A nanobody against the antitoxin GhoS

A histidine on a beta strand marks one side of this site on GhoS, the endoribonuclease antitoxin of a type V toxin-antitoxin system from Burkholderiaceae. Nearby runs a helix bearing acidic, basic and nonpolar side chains.

The target sequence: MAQFLTRVELHNATAADYEKLHTAMQQQKFSRTIPDDSGVRYHLPTAEYYSHGEIAANDVLELAKAAVRSIGKTASIITCNWTQAQWNGLPRA

The starting nanobody: QVQLQESGGGLVQAGGSLRLSCAASGRTDSIFYMGWFRQAPGKEREFVATIYAAGGSTYYTDSVKGRFTISRDNAKNTVYLQMNSLKPDDTAVYYCAAKVLFYGDDNSFSLSSYWGQGTQVTVSS

In silico complex, binder last:
Amino acid sequence: MAQFLTRVELHNATAADYEKLHTAMQQQKFSRTIPDDSGVRYHLPTAEYYSHGEIAANDVLELAKAAVRSIGKTASIITCNWTQAQWNGLPRA
Amino acid sequence: QVQLQESGGGLVQAGGSLRLSCAASGRTDSIFYMGWFRQAPGKEREFVATIYAAGGSTYYTDSVKGRFTISRDNAKNTVYLQMNSLKPDDTAVYYCAAKVLFYGDDNSFSLSSYWGQGTQVTVSS
């Protein structure tokens, strides 16, 4: 089971556009929370999304691109397939 | 639940062209992307080209860039591979593939693969 972190930076966007983005990403089953090894979830920074599955990183990127397109925007996007993640200062969900 | 039918293979001289077609039927609304793979005798099946349903992003293996073009007619659920400047090394059985996205119980992403029966392309010198 591969795990992914995706960060989206919308171009020429307002705060309202980011709210639309969050909804569109959720519709593609991305999560705004990330689980630790014990399954406890933490809120990711703005416009960062967790996903997992039997899927390649490029396919996860294409899902994010579709979400951005659905709100009528363009974006800079990065998706990482990771084996270990560490964080600080994330509030517990 | 997705069926794929290839056509357009055949025998062609080096430098020639062929156009492969792949028509999808069944539950085609779930197709995430379609593409072409090929397998030469004694070799592993290799990726050739892919086109994503949303946005139409295309990807090619290096050996076909500039010679092959993948395209899609969304109204017909049909994908095409235009193969120009064919070389004997392009000789293979070409398989159409469709990848369907499913969400699992825990919102995980899963892809299921569907394959056509293959169409022979033979490029003579």

All structures and outcomes here are model predictions, and none has been checked by experiment. Numbering is sequential along each chain rather than by an antibody scheme. Every replacement is in the nanobody, and each variant is made from and compared with the baseline, the best design so far.

What does Phe32Thr do in CDR1? It comes out behind in the prediction. Phe32 lies against target Asp59 and Leu63, and a small polar threonine probably covers that surface poorly. The model cannot place the variant reliably, so its contacts are unknown.

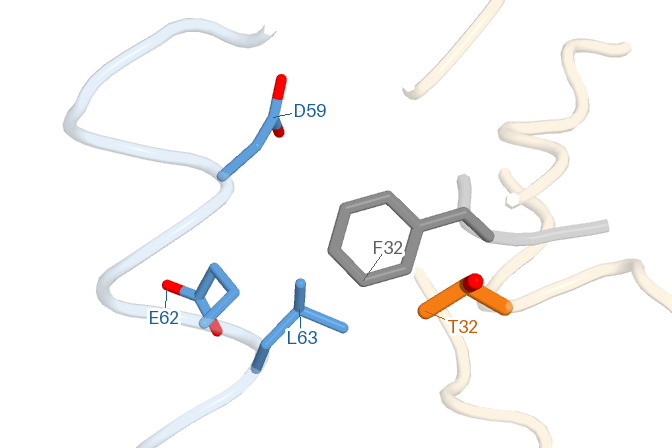
Phe32Thr near target Asp59, Glu62 and Leu63, with the old side chain gray, the new one orange and target residues blue. The close-ups each come from a single predicted structure, whose polar contacts are dashed; a bond that most other predictions lack is treated as absent in the text.

How does Tyr52Asp fare in CDR2? It is computed to be strongly unfavorable. Tyr52 hydrogen-bonds to target Asn58 and Asp59 and rests against Glu62. Aspartate would bring a short, negative side chain to an acidic patch, a plausible cause, though the variant's placement is uncertain.

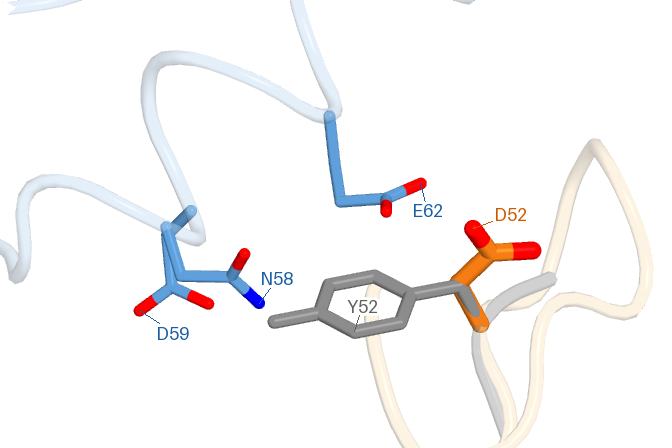
Tyr52Asp laid onto the earlier pose, with target Asn58, Asp59 and Glu62.

What about Tyr52Ile/Tyr103Asp, in CDR2 and CDR3? The pair falls far behind in the prediction, with no dependable binding geometry. Isoleucine cannot make Tyr52's hydrogen bonds, and aspartate lacks the ring that Tyr103 lays against target Gln28 and Lys29. Either could be responsible.

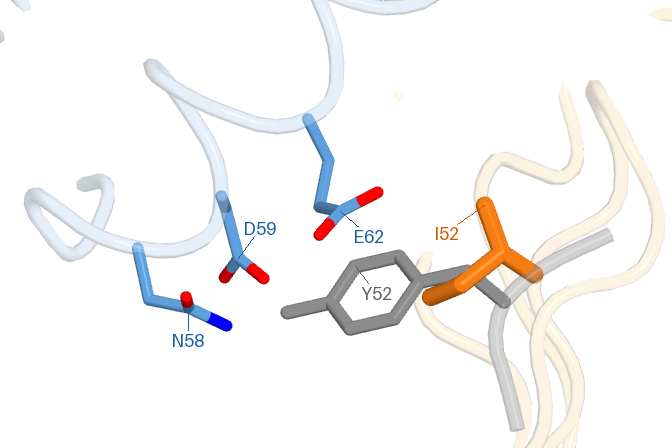
Tyr52Ile beside target Asn58, Asp59 and Glu62.

What follows from Phe32Lys/Leu101Trp, in CDR1 and CDR3? By the model, this variant is much less likely to bind. Both original residues touch target Leu63. A charge and a bulky indole may suit that nonpolar spot badly, but the pose is unresolved and their effects cannot be separated.

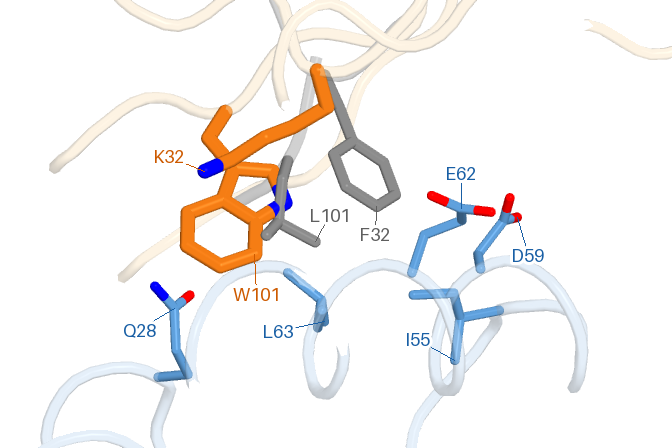
Phe32Lys/Leu101Trp laid onto the earlier pose, with target Gln28, Ile55, Asp59, Glu62 and Leu63.

What happens with Phe109Asn in CDR3? It is expected to hurt. Phe109 nestles among target Gln28, Lys29, Phe30, Ser51, Ile55 and Leu63, while its backbone hydrogen-bonds to those of His52 and Glu54. Asparagine presumably fills this partly hydrophobic pocket poorly, although no trustworthy pose shows it.

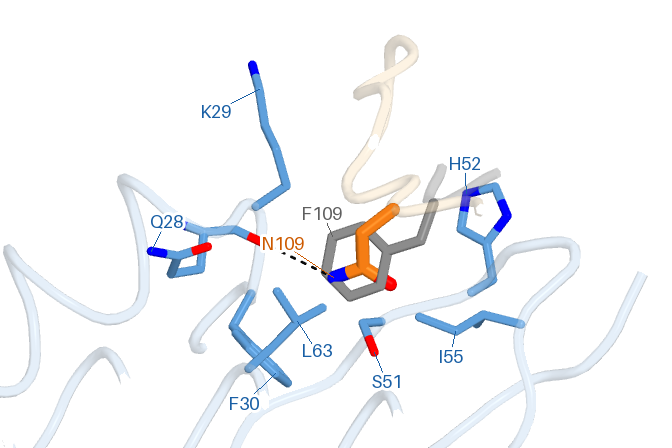
Phe109Asn among target Gln28, Lys29, Phe30, Ser51, His52, Ile55 and Leu63.

Where does Ala54Phe/Tyr59His leave CDR2? The modelled interaction gets weaker, and the placement is doubtful. Ala54 only grazes target Ala66 and Arg69, while Tyr59 hydrogen-bonds to Glu62. Phenylalanine might crowd the helix, or the shorter histidine might miss the glutamate.

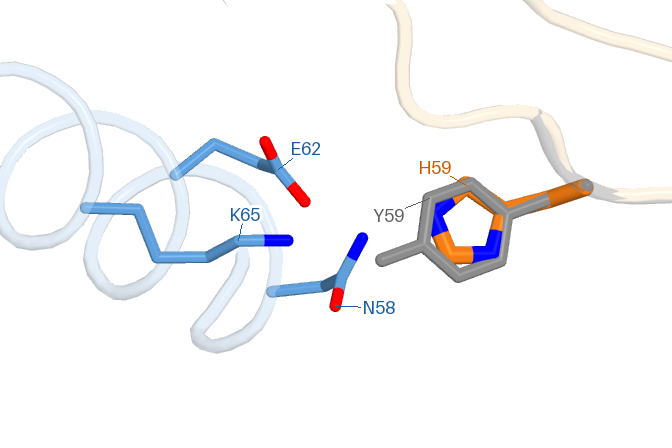
Tyr59His laid onto the earlier pose, with target Asn58, Glu62 and Lys65.

How does Tyr52Trp/Phe109Trp compare? It is computed to be highly unfavorable. Both positions stay aromatic, but Tyr52 loses its hydroxyl and the pocket around Phe109 must accept a larger ring. Without a reliable pose, either explanation remains tentative.

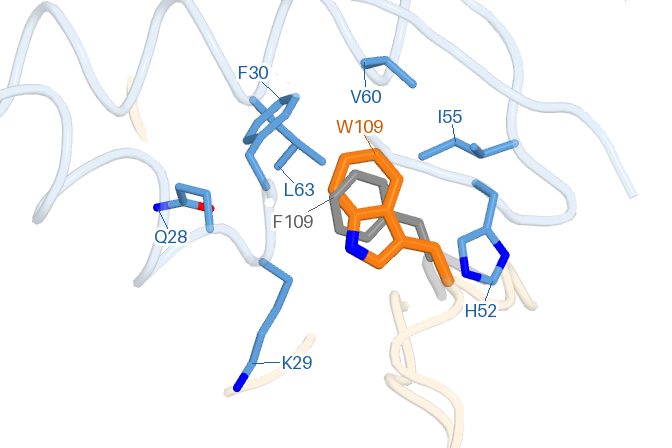
Phe109Trp among target Gln28, Lys29, Phe30, His52, Ile55, Val60 and Leu63.

What does Ser108Gly do in CDR3? It comes out far ahead in the prediction and becomes the baseline. Serine leans on target Met1 and His52, whereas glycine only brushes His52 and Gly53. Elsewhere, Asp106 gains a hydrogen bond to target His52, Phe109 reaches target Val60, and Tyr59 meets target Asn58. Glycine's small size and backbone freedom may let the loop settle better.

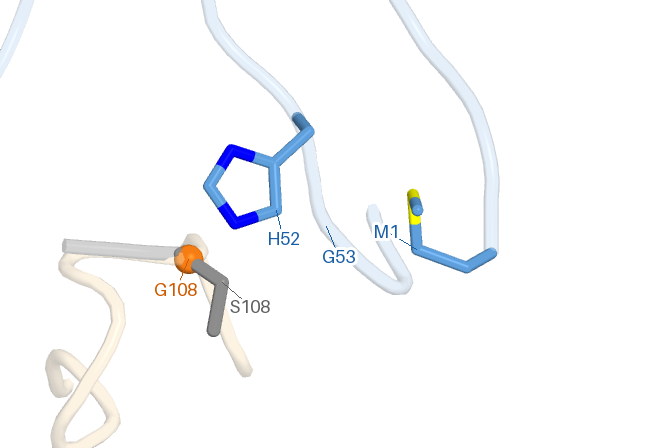
Ser108Gly near target Met1, His52 and Gly53.

What is the effect of Ser57Asp/Gly108Ser, in CDR2 and CDR3? The modelled interaction gets much weaker. Ser57 hydrogen-bonds to target Glu62 and Lys65; aspartate forms salt bridges with Lys65 and Arg69 but sits near the like-charged Glu62. Ser108 again presses against target His52. Giving up the favorable glycine probably explains part of the loss.

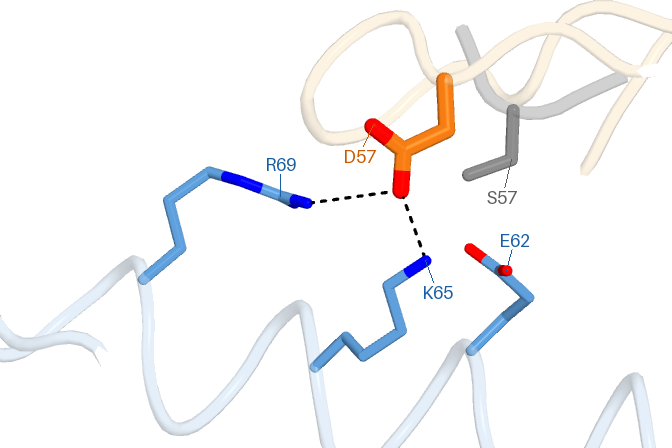
Ser57Asp with target Glu62, Lys65 and Arg69.

How does Asp106Tyr fare in CDR3? It is expected to hurt badly. Asp106 holds target His52 through close contact and hydrogen bonds, including one involving the backbone. Tyrosine barely reaches the histidine and keeps none of those bonds, suggesting that a compact acceptor fits here better than a large ring.

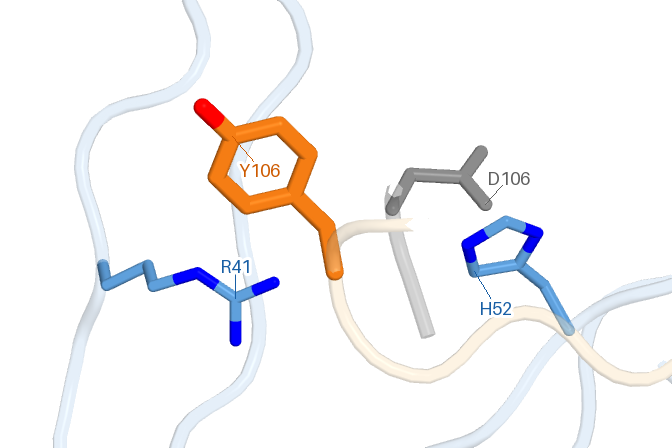
Asp106Tyr near target Arg41 and His52.

What about Phe32Leu? The prediction is essentially unchanged, and the baseline stays. Leucine touches target Asp59 and Leu63 just as phenylalanine does. Together with the threonine result, this suggests a need for nonpolar bulk that does not have to be aromatic.

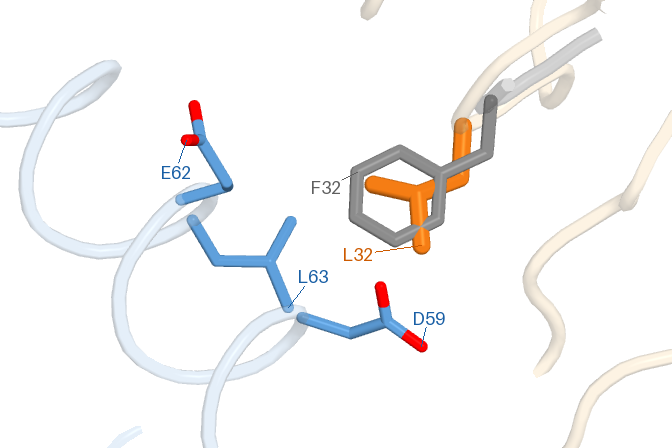
Phe32Leu beside target Asp59, Glu62 and Leu63.

What does Ser57Asp do alone? It is computed to be unfavorable. The salt bridges to target Lys65 and Arg69 form again, but in this setting they apparently fail to repay the lost serine hydrogen bonds and the repulsion from target Glu62.

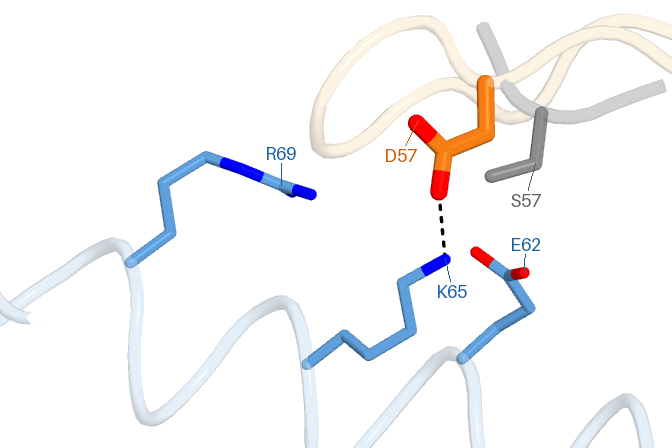
Ser57Asp near target Glu62, Lys65 and Arg69.

What follows from Ser112Glu in CDR3? The model finds no real difference, so the baseline is kept. Neither side chain makes lasting contact with GhoS, which probably leaves the new charge without a partner or an opponent.

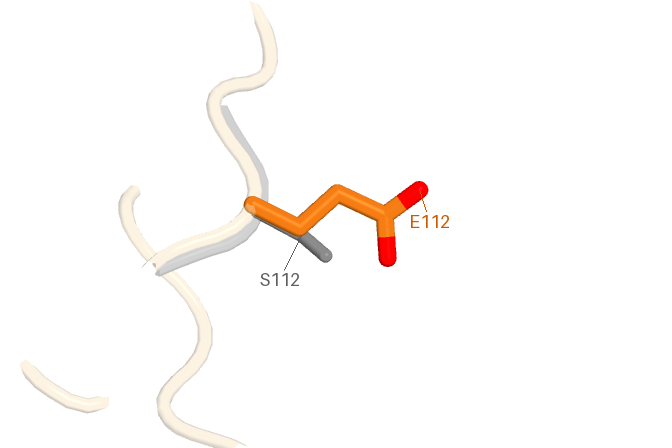
Ser112Glu, with no target residue close enough to draw.

How does Tyr33Lys/Ser57Asp, in CDR1 and CDR2, compare? It comes out ahead in the prediction, and both replacements enter the baseline. Tyr33 only skims target Asp59, whereas lysine forms a salt bridge with it. Asp57 pairs with target Lys65 and lies against Glu62 despite their like charges. Since Ser57Asp alone is unfavorable, the lysine probably drives the gain, though it is never tried by itself.

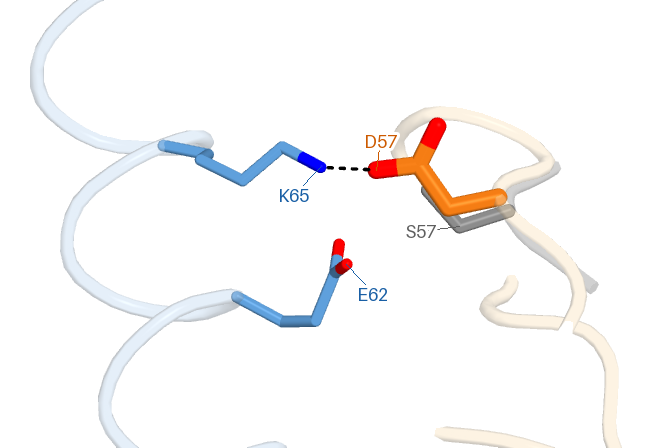
Ser57Asp beside target Glu62 and Lys65.

What happens with Phe32Leu/Phe109Ile? By the model, the variant is less likely to bind. Leu32 preserves its contacts. Ile109 keeps the backbone hydrogen bonds and still meets target Lys29 and Leu63, but loses Phe30, Ser51, Ile55 and Val60. New hydrogen bonds from Ser110 and Leu111 to the backbone of target Glu54 evidently do not compensate. As Phe32Leu was neutral earlier, the underfilled pocket is the likelier cause.

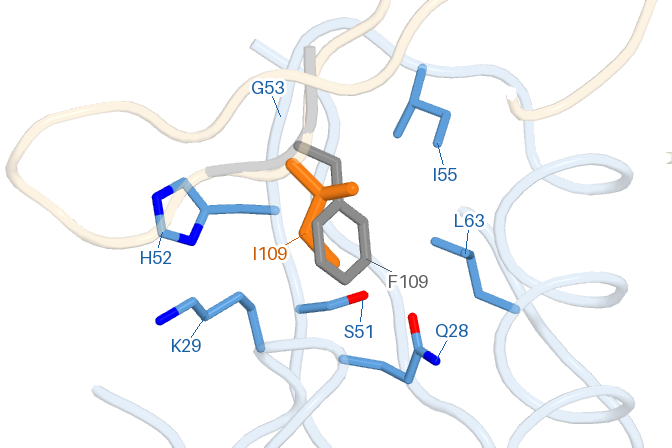
Phe109Ile among target Gln28, Lys29, Ser51, His52, Gly53, Ile55 and Leu63.

Where does Ala53Val/Gly108Ser, in CDR2 and CDR3, lead? The modelled interaction weakens. Nanobody position 53 has no steady target contact with either side chain. Ser108 rests against target His52, and Asp106 loses a hydrogen bond to that histidine. This fits the earlier preference for glycine, although an indirect effect of valine cannot be excluded.

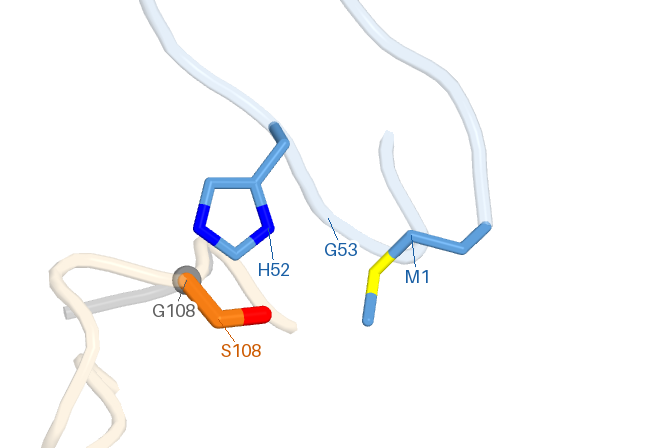
Gly108Ser near target Met1, His52 and Gly53.

What does Gly55Val do in CDR2? It comes out about level in the prediction and is not kept. Glycine hardly reaches target Arg69, while valine touches Lys65 and Ala66 and makes a backbone hydrogen bond to Arg69. The contacts do not explain why these additions bring no benefit.

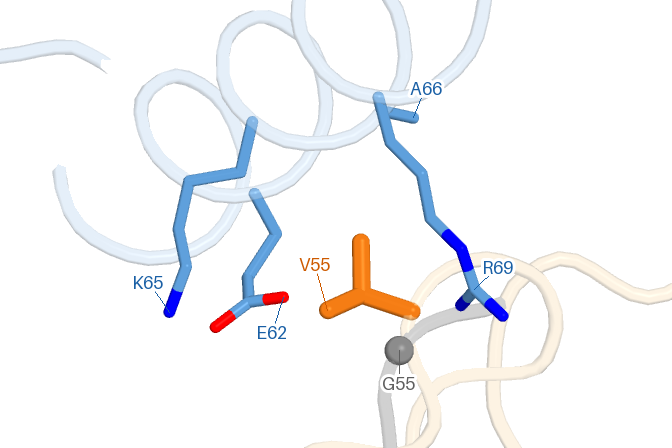
Gly55Val with target Glu62, Lys65, Ala66 and Arg69.

How does Phe32Leu/Asn107Gly fare? It is computed to be roughly neutral, leaving the baseline in place. Leu32 again covers target Asp59 and Leu63. In CDR3, glycine gives up most of Asn107's contact with target Lys29, and Asp106 loses its backbone hydrogen bond to target His52. Neither interaction appears essential here.

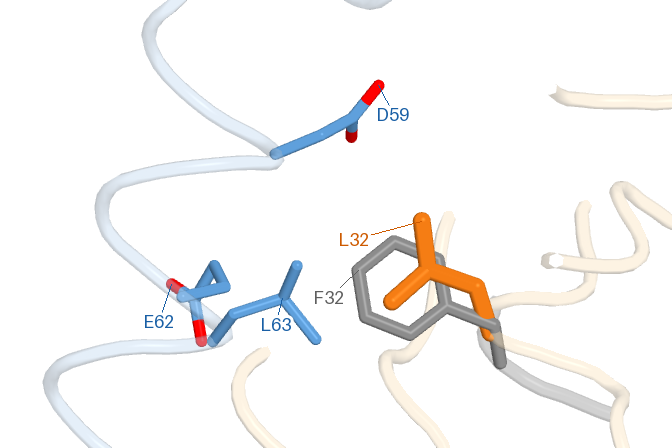
Phe32Leu near target Asp59, Glu62 and Leu63.

What is the effect of Leu101Tyr in CDR3? It is expected to hurt a great deal. Leucine sits against target Leu63, whereas tyrosine makes only glancing contact with Leu63 and Gln28. Asp106 loses its backbone hydrogen bond to target His52, while Asp57 gains a salt bridge to target Arg69. A large ring seems to fit poorly here, consistent with the earlier variant containing Leu101Trp.

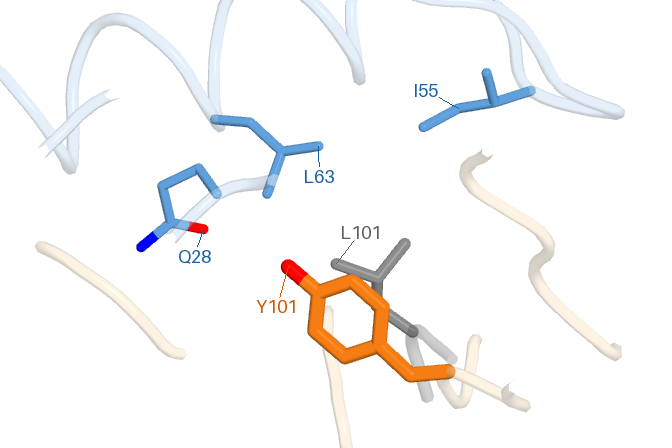
Leu101Tyr near target Gln28, Ile55 and Leu63.

The best design overall carries Tyr33Lys/Ser57Asp/Ser108Gly. It comes out far ahead of the start in the prediction, with a confidently modelled interface.

Its sequence: QVQLQESGGGLVQAGGSLRLSCAASGRTDSIFKMGWFRQAPGKEREFVATIYAAGGDTYYTDSVKGRFTISRDNAKNTVYLQMNSLKPDDTAVYYCAAKVLFYGDDNGFSLSSYWGQGTQVTVSS

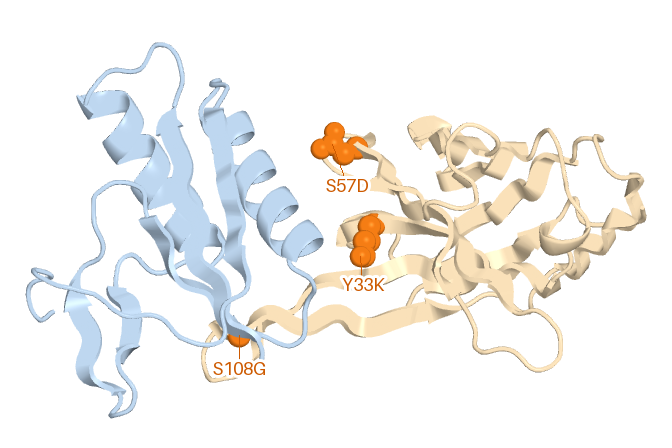
The final complex, with the target pale blue, the nanobody pale orange and the side chains that differ from the start as orange spheres.

Against GhoS, the predictions favor a CDR3 that pairs its backbone with target His52 and Glu54. They favor Phe109 filling the pocket beside target Phe30, Ile55, Val60 and Leu63, a glycine just before it at 108, and Asp106 hydrogen-bonding to the target's histidine. Target Leu63 is best covered by leucine at nanobody position 101 and phenylalanine or leucine at 32.

Along the helix, the predictions favor keeping Tyr52 and Tyr59 as hydrogen-bond partners for target Asp59 and Glu62, and adding Lys33 opposite target Asp59. Asp57 is supported only in company with that lysine. Nanobody positions 55, 107 and 112 appear tolerant of the replacements tried. The changes to avoid, by the model, are an acid at nanobody position 52, a small polar residue at 32, a smaller side chain at 109, and large rings at 101 or 106.